# Mutating a minibinder against endoribonuclease YbeY

The target is endoribonuclease YbeY from Acidithiobacillus.

Target sequence: MSRLYLRMAVDDTVAALPLPSRAEARRSILQALSAPSARASADDRICDLSLTFVDDTEIAALNEGYRGKARPTNCLSFPQDAQLPMFRRDLLGDIVIAPTVVMREAVEQGKHLRDHYRHLLIHSTLHLLGYDHEVAAEALEMEALETRLLAEMGVADPYLNQMHE

Starting binder: MFTEEDIEDLLREQSGYLSNPDVRVMPRLAREILATFRAIVGDSGDSATARIRRRMEMRLLRGRYERIKNYFDLTLAQQ

Predicted structure:
Amino acid sequence: MSRLYLRMAVDDTVAALPLPSRAEARRSILQALSAPSARASADDRICDLSLTFVDDTEIAALNEGYRGKARPTNCLSFPQDAQLPMFRRDLLGDIVIAPTVVMREAVEQGKHLRDHYRHLLIHSTLHLLGYDHEVAAEALEMEALETRLLAEMGVADPYLNQMHE
Amino acid sequence: MFTEEDIEDLLREQSGYLSNPDVRVMPRLAREILATFRAIVGDSGDSATARIRRRMEMRLLRGRYERIKNYFDLTLAQQ
Repeated sequence: MSRLYLRMAVDDTVAALPLPSRAEARRSILQALSAPSARASADDRICDLSLTFVDDTEIAALNEGYRGKARPTNCLSFPQDAQLPMFRRDLLGDIVIAPTVVMREAVEQGKHLRDHYRHLLIHSTLHLLGYDHEVAAEALEMEALETRLLAEMGVADPYLNQMHE
Repeated sequence: MFTEEDIEDLLREQSGYLSNPDVRVMPRLAREILATFRAIVGDSGDSATARIRRRMEMRLLRGRYERIKNYFDLTLAQQ
């Protein structure tokens, strides 16, 4: 079973918004790290990553450099994908989340905000682990994994309504 | 102060320990950080968005530098 060293930071501009606690964020990230396809369980590795909550302007600027579009998005993942064998560490990279986008999406999609954060944290962590959804077959596999991991946490299927829109 | 010299100093220090297998991967990671630092600094964009992007990219990069430096320092402390 993988363990987690999480570096969590919250920008002042979003600090008053409803955010997951450190414990809630850890639980969601650890859920993603426990997936059978992650297959680090036999090695008992410590996964090392950062999570930062930023405003829409900051994530939009990052999104332009990363995806070529200067617009807000809910989260971005920046894989590092490096290992330090002596320390049994896996350096996964960085997750950046924009709470105002997440809050708006939860309202628009009729989701509980806590569950939407859980989904996005699992989703972002799977990206750091090398999962991809650029092609339809890979997207379906990743979405199925996310749905299963969330169900184990008691969270409803996040993709159920998206197939009807 | 997070500067190019900080990263170069780390890389030079790590290069003195390449016979230690626990350190061997770290200079590669430091070189990647240095290359990314140079790409950020070399971006000539003048827009407000470009300035914000460079600031955010540098912030993320500093975090990676600090993690790698911390693990390197821990390796030396256990020598």

All structures and outcomes here are computed predictions, with no experiment behind them.

## Trial 1: Leu29 to Val and Leu74 to His

Leu29, in the binder's second helix, rests against target Ala82, while Leu74, in the third, meets target Phe87. The double mutant ranks far worse than the starting design and cannot be placed reliably on the target. Both mutations plausibly weaken hydrophobic contacts, but their effects cannot be separated.

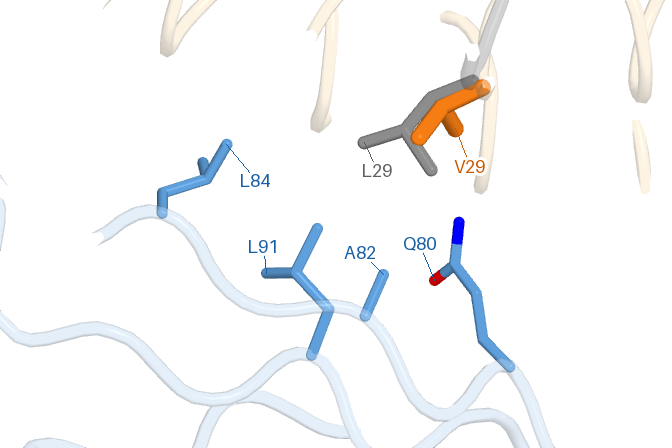
Leu29 to Val overlaid on the earlier pose near target Ala82 and Leu84, with the old side chain gray, the new one orange and target residues blue. Dashes in these pictures mark polar contacts in a single prediction; a bond that most other predictions lack is treated as absent in the text.

## Trial 2: Thr49 to Ile

The binder's Thr49 lies in the third helix, against target Ala61. Computed binding goes down sharply with isoleucine, and no dependable complex emerges. Swapping a hydroxyl for an ethyl group looks modest, and the original contact does not explain so large an effect.

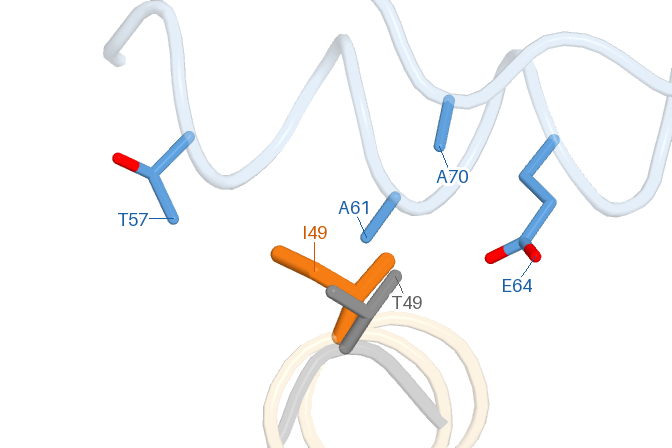
Thr49 to Ile overlaid on the earlier pose, near target Ala61 and Glu64.

## Trial 3: Arg53 to Leu and Leu74 to Ile

Binder Arg53 touches target Ala61 and forms a salt bridge with target Glu64, and Leu74 leans on target Phe87. Together the mutations are predicted to be very damaging, leaving the binder's position uncertain. Leucine cannot keep the salt bridge, and beta-branched isoleucine may fit the aromatic ring differently. Either could be responsible.

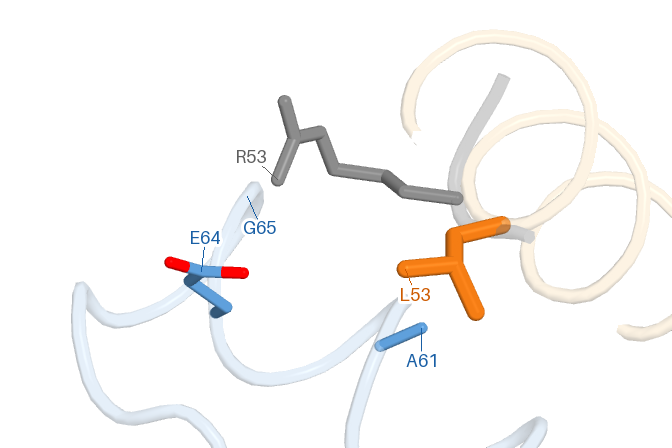
Arg53 to Leu overlaid on the earlier pose, beside target Ala61 and Glu64.

## Trial 4: Val25 to Tyr

From the binder's second helix, Val25 only grazes target Gln83 and Leu84. The predicted effect of tyrosine is strongly negative, with no trustworthy pose. A light contact need not mean spare room, and the ring may crowd this stretch of the target.

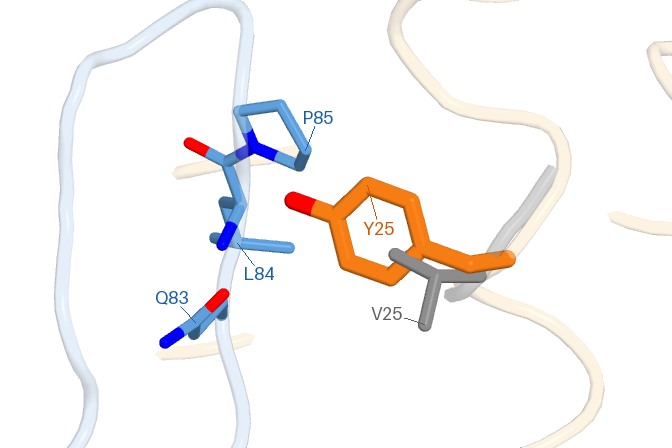
Val25 to Tyr overlaid on the earlier pose, near target Gln83, Leu84 and Pro85.

## Trial 5: Leu29 to Trp

This time binder Leu29, the neighbor of target Ala82, changes alone. The variant ranks far worse, and its docking is unresolved. The indole may be too bulky. Together with the earlier valine, this hints at a site suited to leucine's shape, although that variant carried a second mutation.

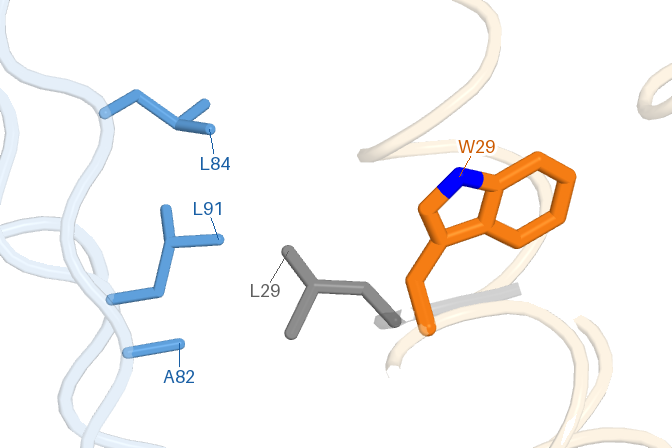
Leu29 to Trp overlaid on the earlier pose, near target Ala82, Leu84 and Leu91.

## Trial 6: Arg59 to Lys

Arg59, on the binder's third helix, makes a salt bridge with target Asp11. Lysine is predicted to be highly damaging, and the complex is no longer modelled with confidence. Since the charge is preserved, arginine's longer reach or broad hydrogen-bonding tip may be what matters.

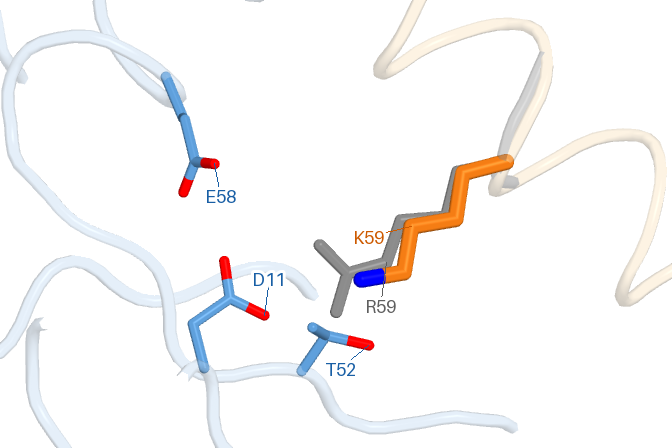
Arg59 to Lys overlaid on the earlier pose, near target Asp11 and Glu58.

## Trial 7: Thr49 to Phe

The binder's Thr49, next to target Ala61, now becomes aromatic. The mutation is predicted to be tolerated, ranking about level with the starting design, which remains the current lead.

Phe49 spreads across target Ala60, Ala61, Glu64 and Ala70, while binder Tyr71 loses touch with target Leu91. The wider footprint brings no net gain. It does show that bulk or hydrophobicity alone cannot explain the isoleucine result.

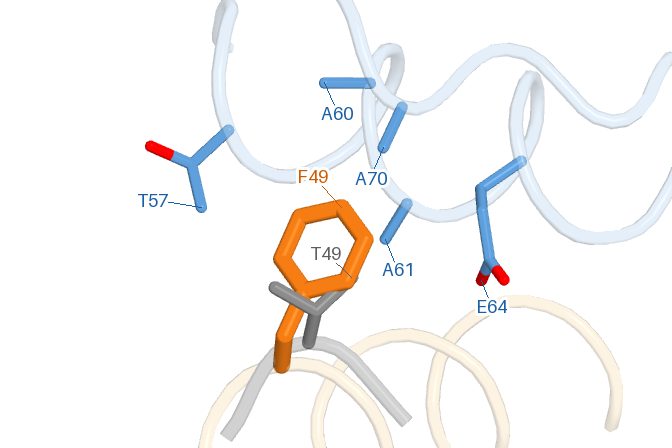
Thr49 to Phe, with target Ala60, Ala61, Glu64 and Ala70.

## Trial 8: Ile68 to Ser and Leu74 to Lys

In the binder's third helix, Ile68 brushes target Gln80 and Leu74 contacts target Phe87. Computed binding falls steeply, and the model finds no convincing arrangement. Both mutations replace hydrophobic side chains with polar ones, which could disturb the interface or the binder's own fold. Leu74 has again changed with a partner, so its own role stays uncertain.

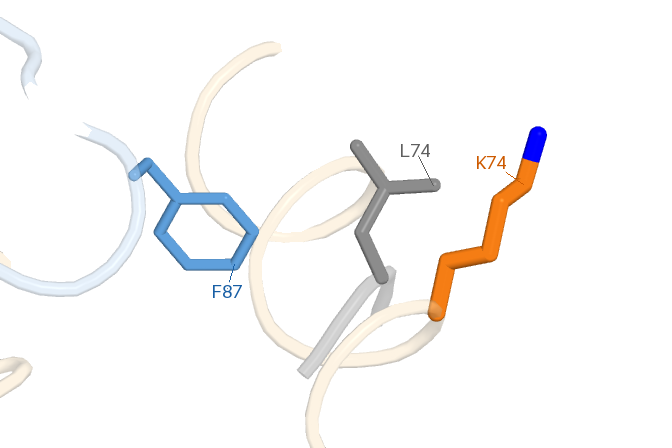
Leu74 to Lys overlaid on the earlier pose, beside target Phe87.

## Trial 9: Tyr71 to Val

Tyr71, late in the binder's third helix, hydrogen-bonds to target Asp48 and Arg89 and nestles against Leu84, Phe87 and Leu91. With valine, the design ranks far worse.

Val71 reaches only target Phe87 and Arg89, and the hydrogen bonds are gone. Target Phe87 also loses binder Leu74 while gaining Met26. A short side chain probably cannot span this mixed polar and hydrophobic site.

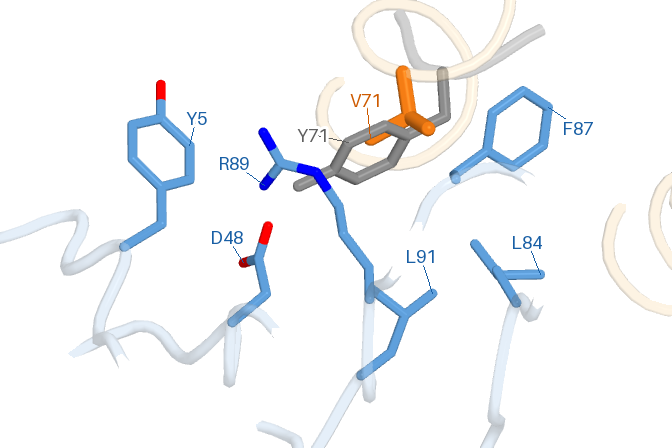
Tyr71 to Val, with target Asp48, Leu84, Phe87, Arg89 and Leu91.

## Trial 10: Arg53 to Phe and Arg59 to Gln

These binder arginines pair with target Glu64 and Asp11, respectively. The predicted effect is heavily negative, and no reliable pose remains. Neither replacement can form a salt bridge, a likely cost on this acidic surface, though the trial cannot divide the loss between them.

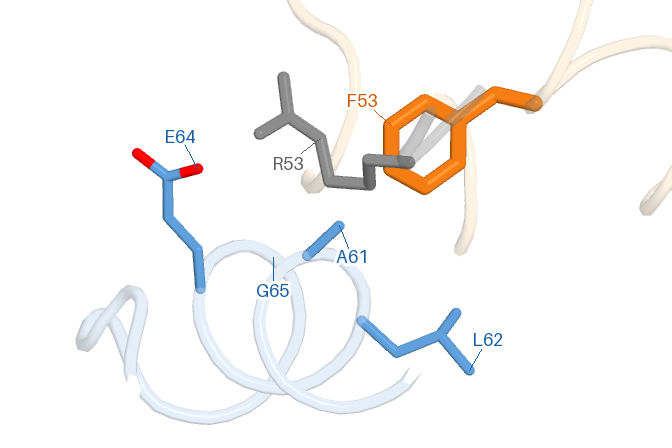
Arg53 to Phe overlaid on the earlier pose, near target Ala61, Leu62 and Glu64.

## Trial 11: Arg67 to Lys

Arg67, in the binder's third helix, forms a salt bridge with target Asp48, hydrogen-bonds to the backbone of target Leu49 and lies against the like-charged target Arg7. Lysine sends computed binding far down, with the placement left in doubt. Arginine's flat guanidinium group can engage several partners and stack against another arginine, which lysine probably cannot reproduce.

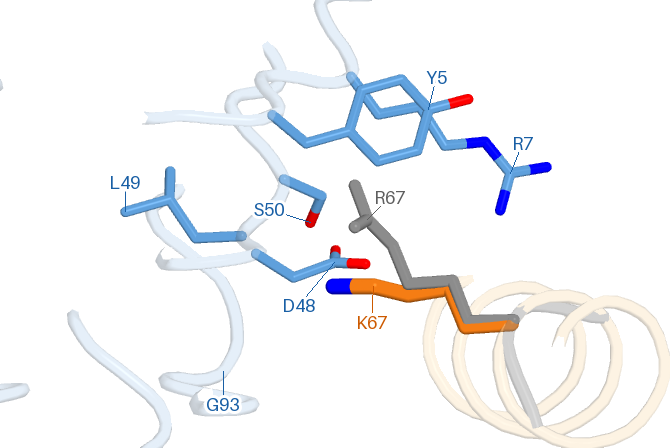
Arg67 to Lys overlaid on the earlier pose, near target Arg7, Asp48 and Leu49.

## Trial 12: Asp22 to Ala

Asp22 sits early in the binder's second helix, touching target Met86. Alanine is predicted to be severely damaging and yields no credible complex. That contact hardly explains the result. Aspartate often stabilizes the start of a helix, so the cause may lie within the binder.

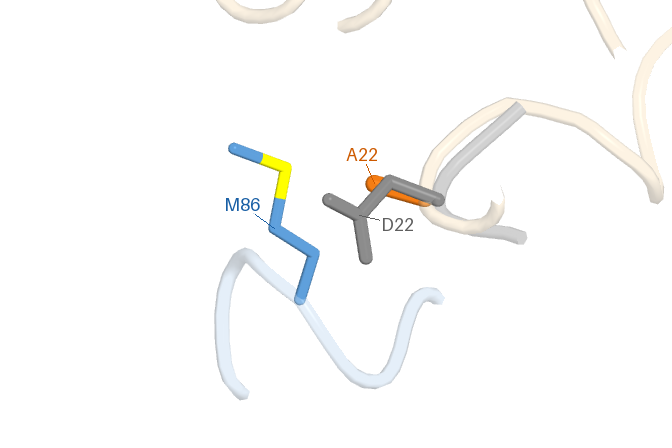
Asp22 to Ala overlaid on the earlier pose, beside target Met86.

## Trial 13: Asp22 to Asn

Here binder Asp22, against target Met86, keeps its approximate shape but gives up its charge. This too ranks far worse, without a settled pose. The two substitutions together suggest that the carboxylate matters, even though it has no salt bridge to the target.

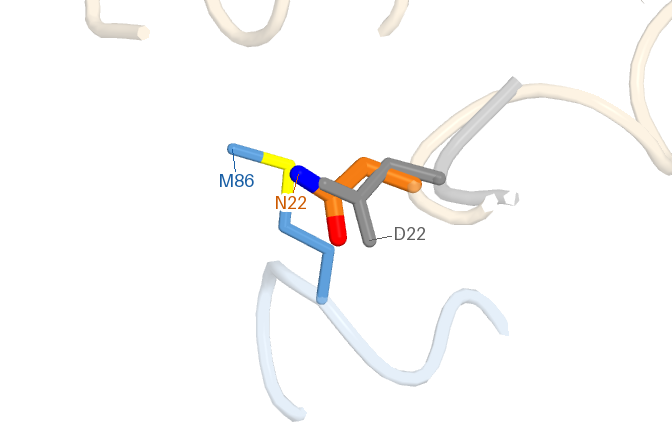
Asp22 to Asn overlaid on the earlier pose, next to target Met86.

## Trial 14: Arg53 to Lys and Arg67 to Asn

Binder Arg53 pairs with target Glu64, and Arg67 with target Asp48. Computed binding drops a long way, and the docking becomes unreliable. Short, neutral asparagine is unlikely to replace Arg67's network. Because changing that arginine alone was already costly, the trial says little about Lys53.

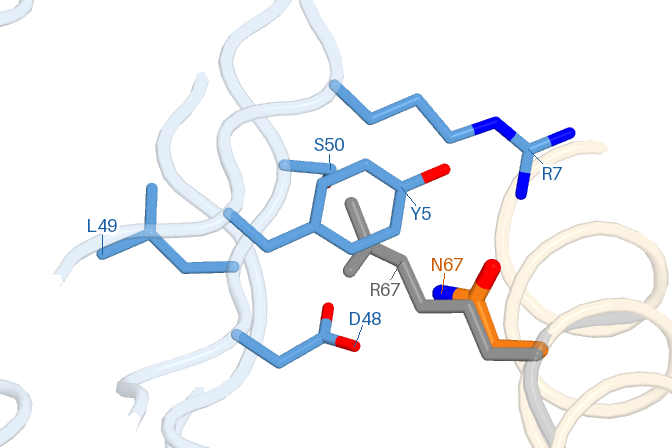
Arg67 to Asn overlaid on the earlier pose, near target Arg7, Asp48 and Leu49.

## Trial 15: Tyr17 to His

Tyr17 lies in a binder loop and has no persistent contact with the target. Histidine is predicted to be advantageous, and this variant becomes the current lead.

His17 also stays clear of the target, and elsewhere binder Leu60 loses contact with target Asp94. The contacts do not explain the gain, which might reflect an indirect effect on the binder's conformation.

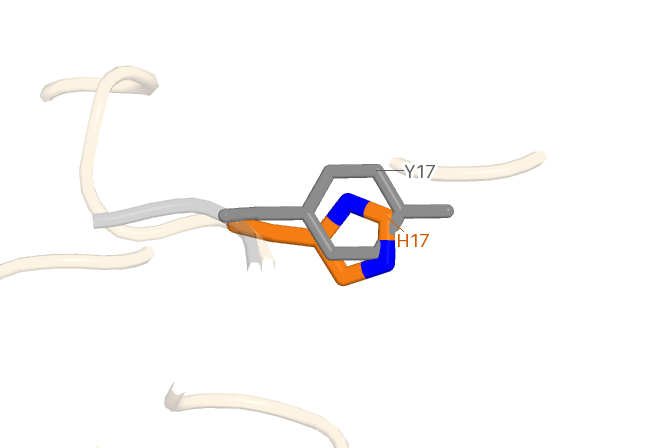
Tyr17 to His, with no target residue near enough to be drawn.

## Trial 16: Tyr71 to Phe

In the His17 design, binder Tyr71 still hydrogen-bonds to target Asp48 and Arg89 and touches Leu84 and Phe87. Removing its hydroxyl makes the variant rank worse than the current lead.

Phe71 keeps target Leu84, Phe87 and Arg89 as neighbors but loses Asp48 and the hydrogen bonds, while binder Leu60 regains target Asp94. The penalty is milder than valine's, suggesting that ring and hydroxyl each contribute.

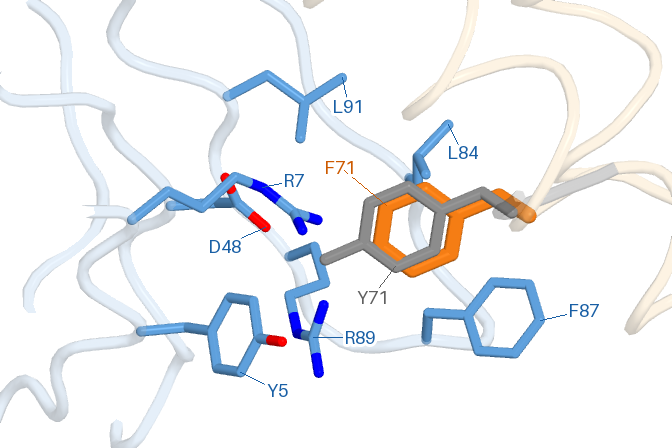
Tyr71 to Phe, with target Asp48, Leu84, Phe87 and Arg89.

## Trial 17: Ile52 to Arg and Thr75 to Tyr

On the binder's third helix, Ile52 contacts target Glu58 and Ala61, and Thr75 contacts target Phe87. The predicted effect is positive, so both mutations join His17 in the current lead.

Arg52 keeps isoleucine's neighbors, reaches target Thr57 and forms a salt bridge with Glu58. Tyr75 covers target Met86 as well as Phe87. Binder Met26 also gains Phe87, while binder Pro21 lets go of Met86 and Asp22 of Leu84 and Pro85. Charge pairing or broader hydrophobic contact could account for the gain, and this trial alone cannot tell which.

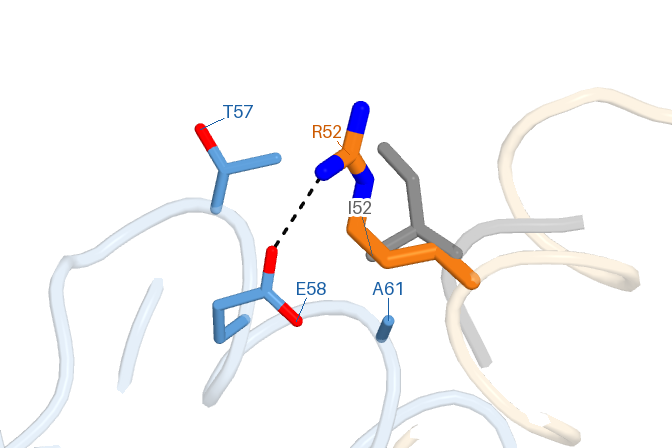
Ile52 to Arg, with target Thr57, Glu58 and Ala61.

## Trial 18: Arg52 to Ile

This mutation reverts binder Arg52, the salt-bridge partner of target Glu58, while keeping Tyr75. The variant ranks about the same, and the current lead retains arginine.

Ile52 again touches target Glu58 and Ala61, without the salt bridge or the Thr57 contact. Those interactions apparently add little, which points to Tyr75 as the main source of the previous gain.

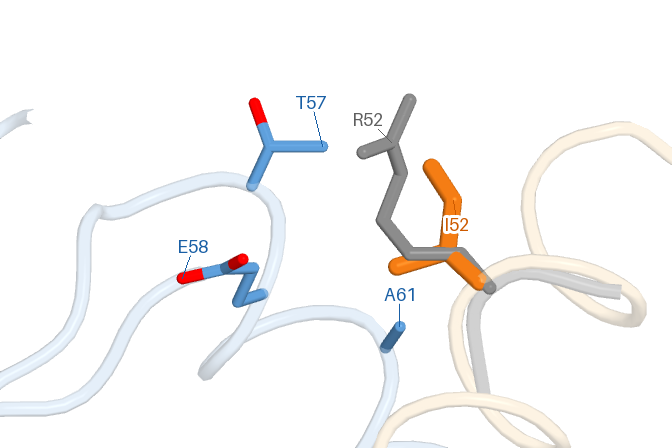
Arg52 to Ile, with target Thr57, Glu58 and Ala61.

## The resulting design

The best design carries Tyr17 to His, Ile52 to Arg and Thr75 to Tyr. It ranks far better than the start, and its interface is predicted with confidence.

Final binder: MFTEEDIEDLLREQSGHLSNPDVRVMPRLAREILATFRAIVGDSGDSATARRRRRMEMRLLRGRYERIKNYFDLYLAQQ

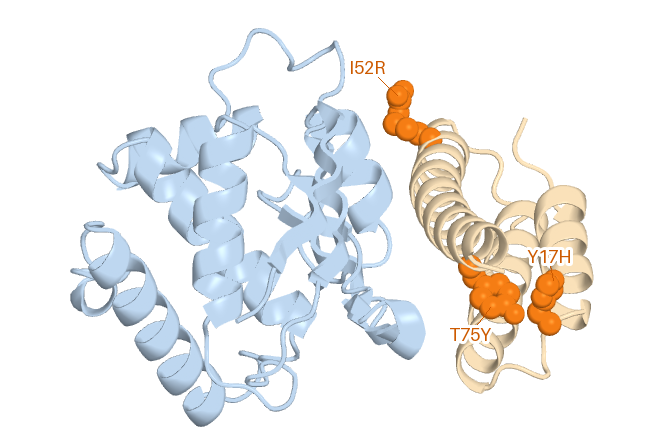
The final complex, with the target pale blue, the binder pale orange and the mutated side chains as orange spheres.

## What YbeY wants from a binder

The predictions favor hydrophobic and aromatic cover for the target's Ala82 to Phe87 stretch, supplied by binder Met26, Leu29, Tyr71, Leu74 and Tyr75. Position 71 does best with tyrosine, whose hydroxyl reaches target Asp48 and Arg89, and position 75 appears to benefit from a ring against target Met86 and Phe87.

They also favor arginine at binder positions 59 and 67, facing target Asp11 and Asp48. Binder Arg53 pairs with target Glu64, though it was never changed alone. Binder Met56, Leu60 and Arg64 fill the middle of the interface around target Leu62, Phe78 and Asp94, but remain untested.

Binder position 52 accepts arginine or isoleucine, and position 49 threonine or phenylalanine. His17 and Asp22 are preferred for reasons the contacts leave open. The predictions argue against large rings at 25 and 29, isoleucine at 49, a neutral residue at 22, and treating lysine as a stand-in for arginine at 59 or 67.